The target is a bacterial PqqD family protein: MKAQEAVVFTDLDDGSAVLLHLDNKFYYSLNESGSFMWQLIEKNDGAMSKEKLVEALCEQFDVSPDQAQSDVSEFIEDLTREGLISVKSDS

The starting nanobody, numbered sequentially along its chain, is: QVQLQESGGGLVQAGGSLRLSCAASGRDFTILLAGWYRQAPGKERELVATIDIDGRTDYADSVRGRFTIARDNAKNTVYLQMNSLNPEDTAVYYCNAEAQGLSPFIVGNYWGQGTQVTVSS

Predicted starting complex, target first:
């Protein structure tokens, strides 16, 4: 999955973040876990997968694998729907 | 992606009434907070009214008692009932919504295109 180029990430002092979509001018507030996952997606430029995000979330936030799998799936669906990431059709 | 569409604006005589509607479209979203803002020519955009997910409302002092915000969750629509209009209410009225999708990690902030309200004396 790959972050859309028109999306600007801004880190905030409290661990949360904001995404600004330059094309439609909408903005999105990310909580601490959302910011962490976004940064991994952006840093890995298309190499990030759901499985890797689940592993990273479990390591960073001490959540169960089952909860992390559900959380990551919902997050990716939200990001895709809002046009913030692109995902290859390989399911 | 959530899209907001305002309607119900127009020309009205002082003392009259209008009802604005803001229809939210898209899928897998919940409006957490919705509101109406307005901007008169040469002025800053100002808050008019908000309504949260619990139905709690807040109003600018200039409209309190004359305007009523409401939401219809079944239609994903937010309304602004404007009574006792005066020429100072003339502005472009904008719908704003904060909406959450499936996950709690991200909340979107969305604006409509605006609808003109003109109150003549």
């Amino acid at each position: 999955m790959k972050a859309q180029e028109a999306v600007v990430f801004t880190d905030l002092d409290d661990g949360s973040a904001v995404l600004l979509h330059l094309d439609n001018k909408f903005y999105y507030s990310l909580n601490e876990s959302g910011s962490f996952m976004w940064q991994l997606i952006e840093k890995n430029d298309g190499a990030m997968s759901k499985e890797k995000l689940v592993e990273a979330l479990c390591e960073q936030f001490d959540v169960s694998p089952d909860q992390a799998q559900s959380d990551v799936s919902e997050f990716i669906e939200d990001l895709t729907r809002e046009g913030l990431i692109s995902v290859k059709s390989d399911s | 992606q959530v899209q907001l569409q305002e309607s119900g604006g127009g020309l009205v005589q002082a003392g009259g009434s209008l009802r604005l509607s803001c229809a939210a479209s898209g899928r897998d979203f919940t409006i957490l907070l919705a509101g109406w803002y307005r901007q008169a020519p040469g002025k800053e955009r100002e808050l008019v009214a908000t309504i949260d997910i619990d139905g709690r409302t807040d109003y600018a002092d200039s409209v309190r008692g004359r305007f009523t915000i409401a939401r219809d969750n079944a239609k994903n629509t937010v309304y602004l009932q404007m009574n006792s209009l005066n020429p100072e209410d003339t502005a472009v009225y904008y719908c704003n919504a904060e909406a959450q999708g499936l996950s709690p990690f991200i909340v979107g902030n969305y604006w409509g295109q605006g609808t003109q309200v003109t109150v003549s004396s």

All the structures and binding effects described here, however believable, come from computation and not from measurement.

The first mutant changes the nanobody's D to V at position 28, S to I at 103 and I to T at 106, and is predicted to weaken binding greatly. In the starting design, S103 in CDR3 hydrogen-bonds to the target's helical D78, and I106 lies against target Y28, L30 and F75. Losing that hydroxyl and making the hydrophobic contact more polar may outweigh removing CDR1's D28 from beside the target's like-charged E77. The mutant has no reliable pose in which to check this.

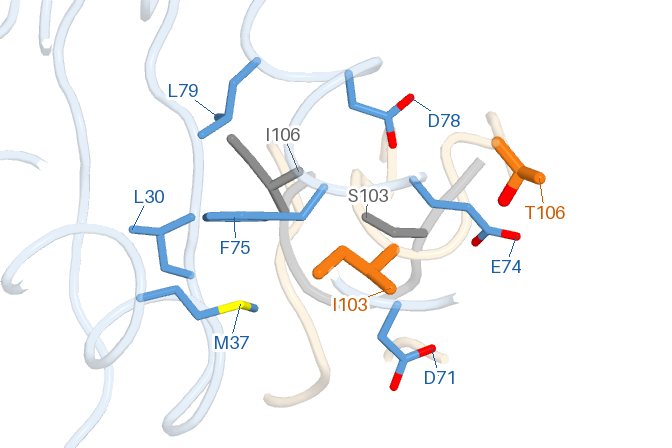
S to I at 103 and I to T at 106 near target L30, F75 and D78, with old side chains gray, new ones orange and target residues blue. Dashes in these pictures mark polar contacts in a single prediction; the text follows the consensus of the predictions, so the two can differ.

Next come G to H at position 101, F to Y at 105 and N to E at 109, which the calculation disfavors. H101 reaches target D78 and E82, and Y105 keeps the phenylalanine's contacts while adding a hydrogen bond to target D71. E109 retains the backbone pairing with target Y27 but loses the asparagine's other contacts there. Added contacts evidently do not guarantee a gain.

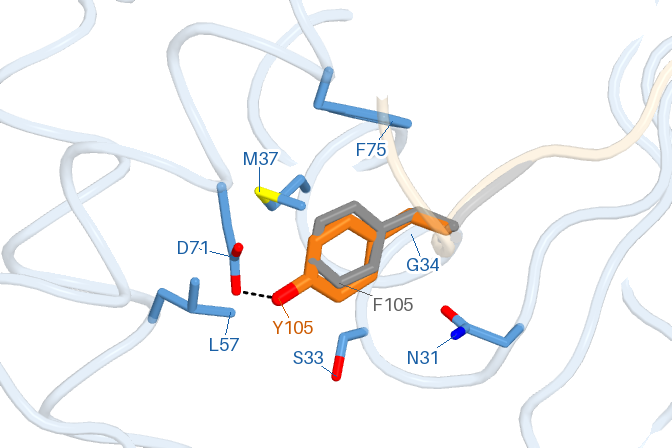
F to Y at 105 among target N31, M37, D71 and F75.

Changing F to L at position 105, G to Y at 108 and Y to V at 110 is strongly disfavored. L105 keeps target N31 and F75 but no longer reaches S33, G34, M37 or D71. V110 gives up the tyrosine's packing with target F26 and Y28 and its hydrogen bond to E82. The new contact between Y108 and target Y28 apparently cannot compensate.

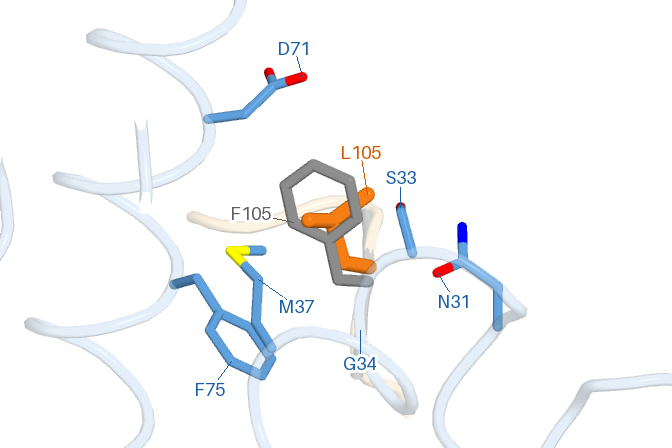
F to L at 105 beside target N31, M37 and F75.

A mutant with L to R at position 102, F to N at 105 and N to D at 109 is predicted to strengthen binding, and becomes the incumbent. Where leucine only leaned against the target's acidic helix, R102 forms a salt bridge with E77. N105 covers less surface than phenylalanine but adds a hydrogen bond to target N31, while D109 keeps the backbone pairing with target Y27 and loses the additional hydrogen bond. Better charge and polar matching may explain the gain, though no substitution is isolated.

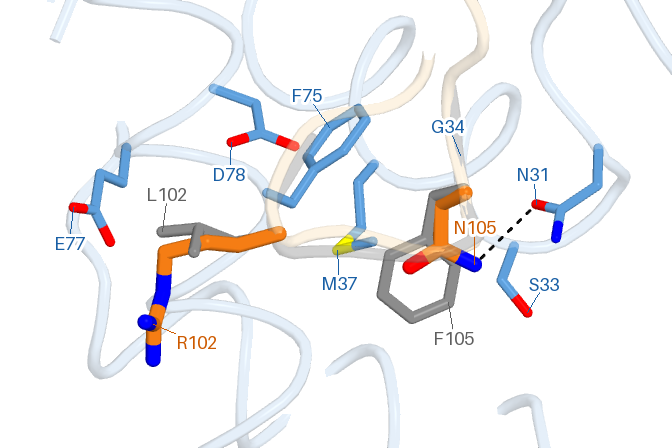
F to N at 105 and L to R at 102, with target N31, F75, E77 and D78.

With D to F at position 109 and Y to K at 110, predicted binding weakens. F109 spreads along the target's strand from Y27 to S29. K110 still touches target F26 and Y28, and turns the hydrogen bond with E82 into a salt bridge. The contacts do not explain the loss, although a ring may suit those aromatic neighbors better than a flexible lysine does.

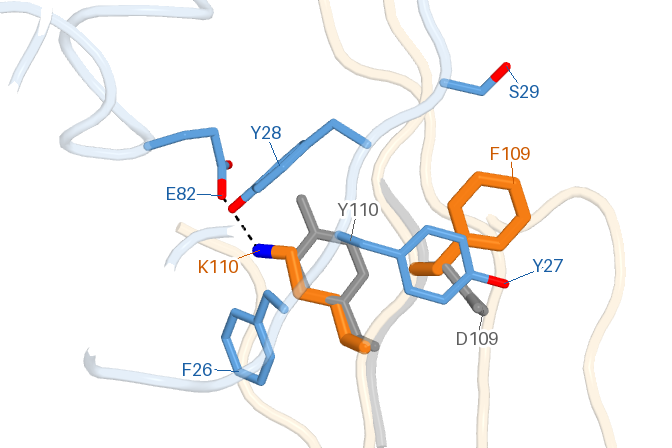
D to F at 109 and Y to K at 110, with target F26, Y27, Y28 and E82.

The calculation favors E to L at position 98 with V to I at 107, and both pass into the new incumbent. Neither residue at 98 holds a contact with the target, and I107 makes the same backbone hydrogen bond to target S29 as valine. Binder N105 now also touches target G34. The benefit may be indirect, perhaps through the conformation of CDR3.

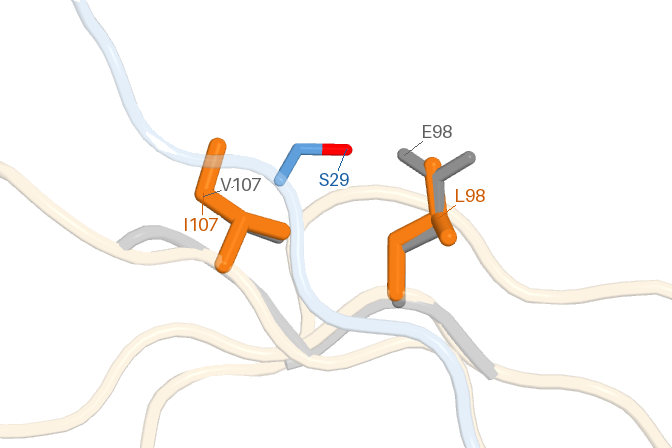
V to I at 107 and E to L at 98, with target S29.

Substituting P to E at position 104 and I to V at 106 leaves predicted binding about the same, so the incumbent stays. E104 preserves the backbone hydrogen bond to target N31. V106 remains against target Y28 and L30 and trades F75 for L79, a similarly hydrophobic contact.

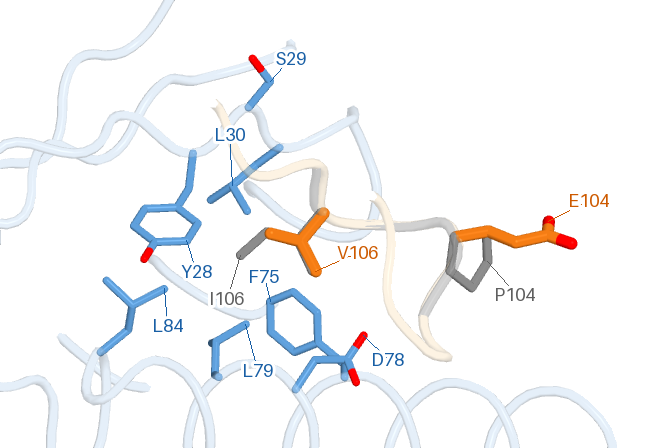
I to V at 106 and P to E at 104, with target Y28, L30, F75 and L79.

Pairing R to Y at position 27 with I to V at 106 is heavily disfavored. The incumbent's R27, in CDR1, only grazes target R81, and the mutant yields no dependable pose. Since V106 was tolerated alongside E104, suspicion falls on the change at 27.

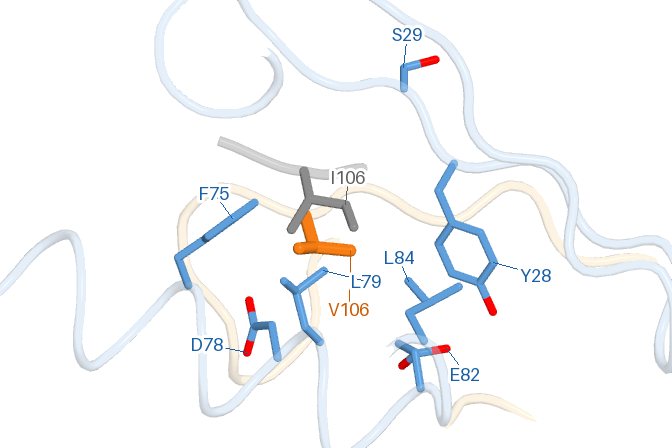
I to V at 106, overlaid on the incumbent's pose near target Y28, F75 and L79.

D to N at position 58, P to E at 104 and I to V at 106 together bring a large drop in predicted binding. The complex cannot be placed with confidence. Only N58 separates this from the neutral E104 and V106 mutant, so it is responsible in this background. D58 sits in CDR2 with no persistent target contact, and the interface offers no explanation.

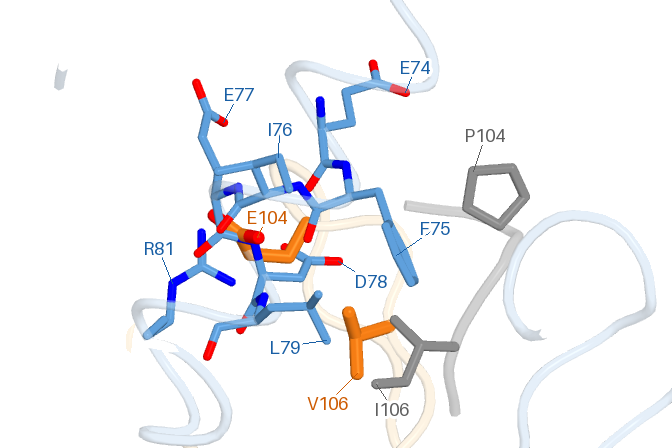
I to V at 106 and P to E at 104, superimposed on the incumbent's pose by target F75, D78 and L79.

The combination of S to A at position 103, I to R at 106 and Y to H at 110 is predicted to weaken binding severely. No trustworthy pose emerges. Arginine would bring charge into the hydrophobic patch of target Y28, L30 and F75. Alanine also removes a hydroxyl beside target D78, and histidine shortens the reach toward E82, so the blame may be shared.

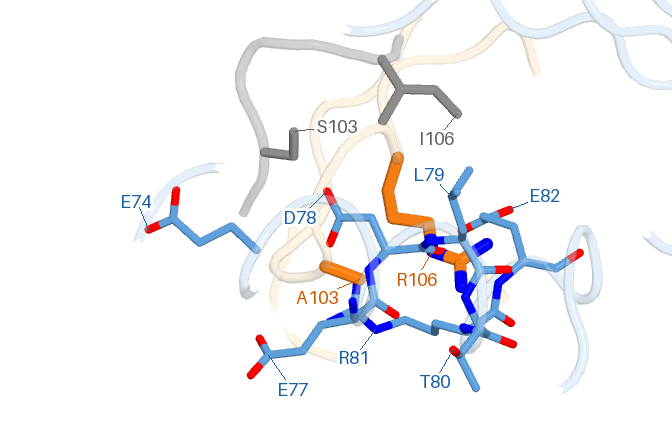
I to R at 106 and S to A at 103, laid over the incumbent's pose near target E74, D78 and L79.

The calculation strongly disfavors R to Y at position 27, D to N at 58 and I to V at 106. Again the binding geometry is uncertain. Both substitutions outside CDR3 have already appeared in poorly ranked mutants, and combining them brings no rescue.

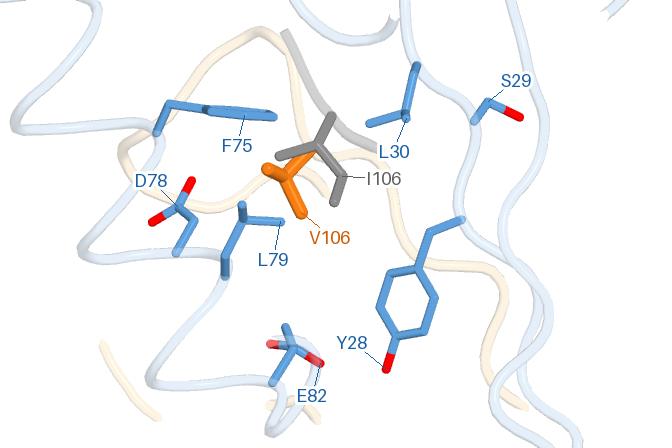
I to V at 106 in the incumbent's pose, with target Y28, L30 and F75.

For R to Y at position 27, P to E at 104 and I to V at 106, predicted binding is much weaker. This is the neutral pair plus Y27, which ties the loss of a credible pose to that substitution in this background. Binder R27 may shape CDR1 or contribute useful positive charge, but its slight contact does not account for the effect.

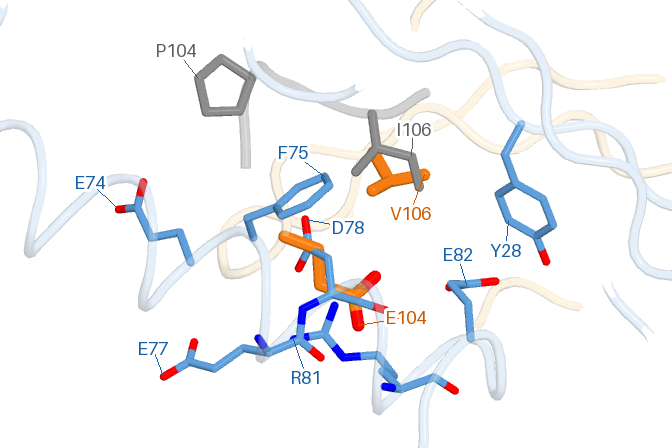
I to V at 106 and P to E at 104, overlaid on the incumbent's pose with target Y28, F75 and D78.

A mutant carrying P to F at position 104 and G to S at 108 is sharply disfavored. It has no well-defined pose. In the incumbent, P104 bonds to target N31 through its backbone, and G108 just brushes target Y27 and Y28. Glutamate was accepted at 104, so proline itself seems dispensable, and the trouble may be the ring's bulk or the loss of glycine's backbone freedom.

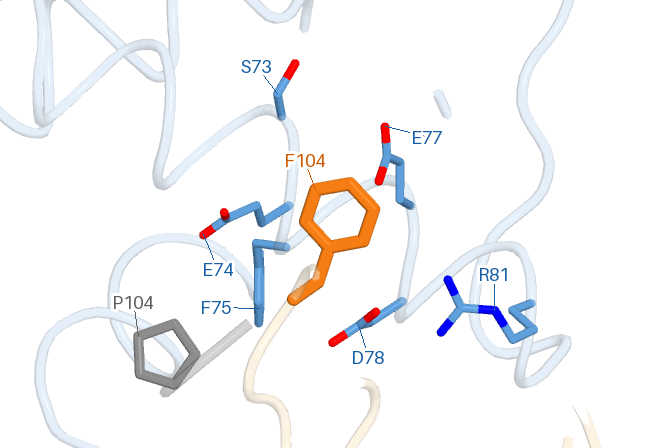
P to F at 104, placed on the incumbent's pose near target E74, F75 and D78.

Changing R to L at position 102, N to F at 105 and I to A at 107 is predicted to weaken binding markedly. The salt bridge to target E77 and the extra hydrogen bond to N31 disappear, although F105 recovers its broad packing. A107 still pairs with target S29 through the backbone, but alanine favors a strand conformation less than isoleucine does.

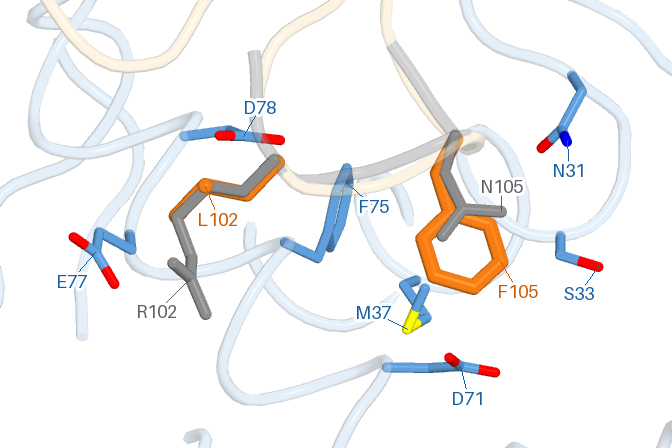
N to F at 105 and R to L at 102, with target N31, M37, F75 and E77.

G to N at position 101 with S to Y at 103 is also disfavored by a wide margin. The incumbent's S103 nestles against target E74, F75 and D78, where a tyrosine may not fit, and asparagine could restrict the loop at 101. Without a convincing pose, both ideas remain conjecture.

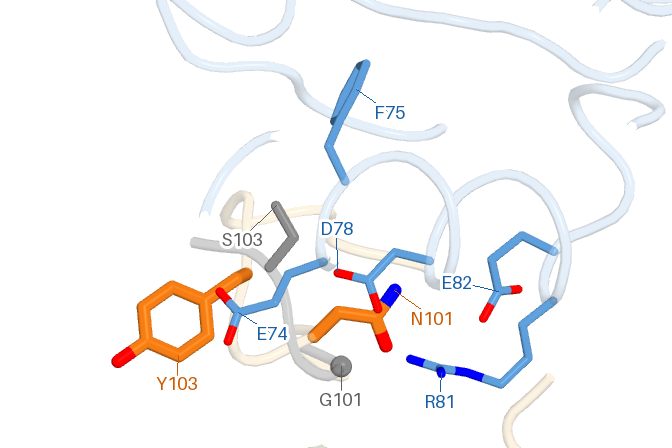
S to Y at 103 and G to N at 101, superimposed on the incumbent's pose by target E74, F75 and D78.

Reverting R to L at position 102, N to F at 105 and D to N at 109 weakens predicted binding. F105 packs widely and binder S103 regains a hydrogen bond to target D78, but the E77 salt bridge and the extra bond to N31 are gone. The loss is milder than in the similar mutant with A107 and D109, which hints that the branched side chain at 107 matters.

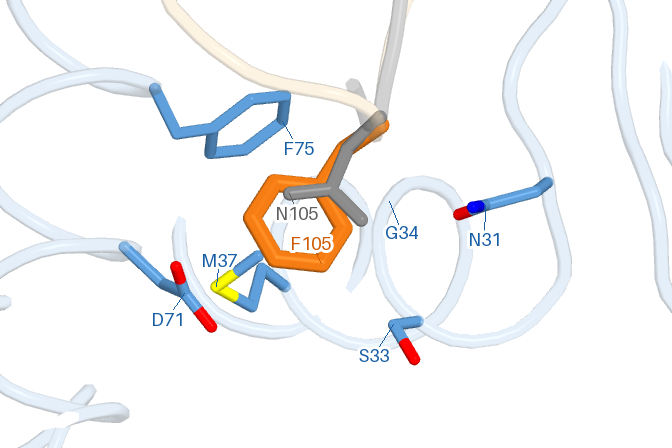
N to F at 105 among target N31, G34, M37 and F75.

The best design overall is the incumbent carrying L98, R102, N105, I107 and D109, predicted to bind more strongly than the start and with a confidently modelled interface: QVQLQESGGGLVQAGGSLRLSCAASGRDFTILLAGWYRQAPGKERELVATIDIDGRTDYADSVRGRFTIARDNAKNTVYLQMNSLNPEDTAVYYCNALAQGRSPNIIGDYWGQGTQVTVSS

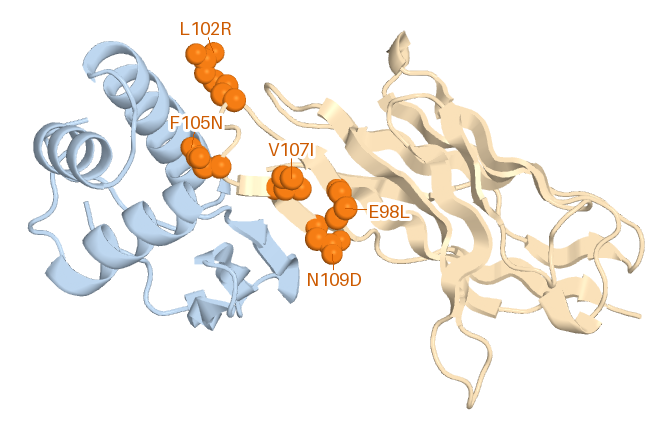
The whole final complex, with the target pale blue, the binder pale orange and side chains that differ from the start as orange spheres.

For this target, the predictions favor a CDR3 that pairs its backbone with target Y27, S29 and N31 through binder positions 109, 107 and 105, while also contacting the acidic helix. They favor arginine at 102 facing target E77, a small serine at 103, and asparagine at 105 bonding to N31. Position 106 suits a branched hydrophobic residue against target Y28, L30 and F75, and 110 suits a tyrosine spanning F26, Y28 and E82. Leucine at 98, isoleucine at 107 and aspartate at 109 complete the favored set, though each of these gains came from a group of substitutions.

The calculations argue against bulk at 103, polarity or charge at 106, alanine at 107, and replacing Y110 or the glycines at 101 and 108, again on evidence from combined changes. They also favor keeping binder R27 and D58, however little these touch the target.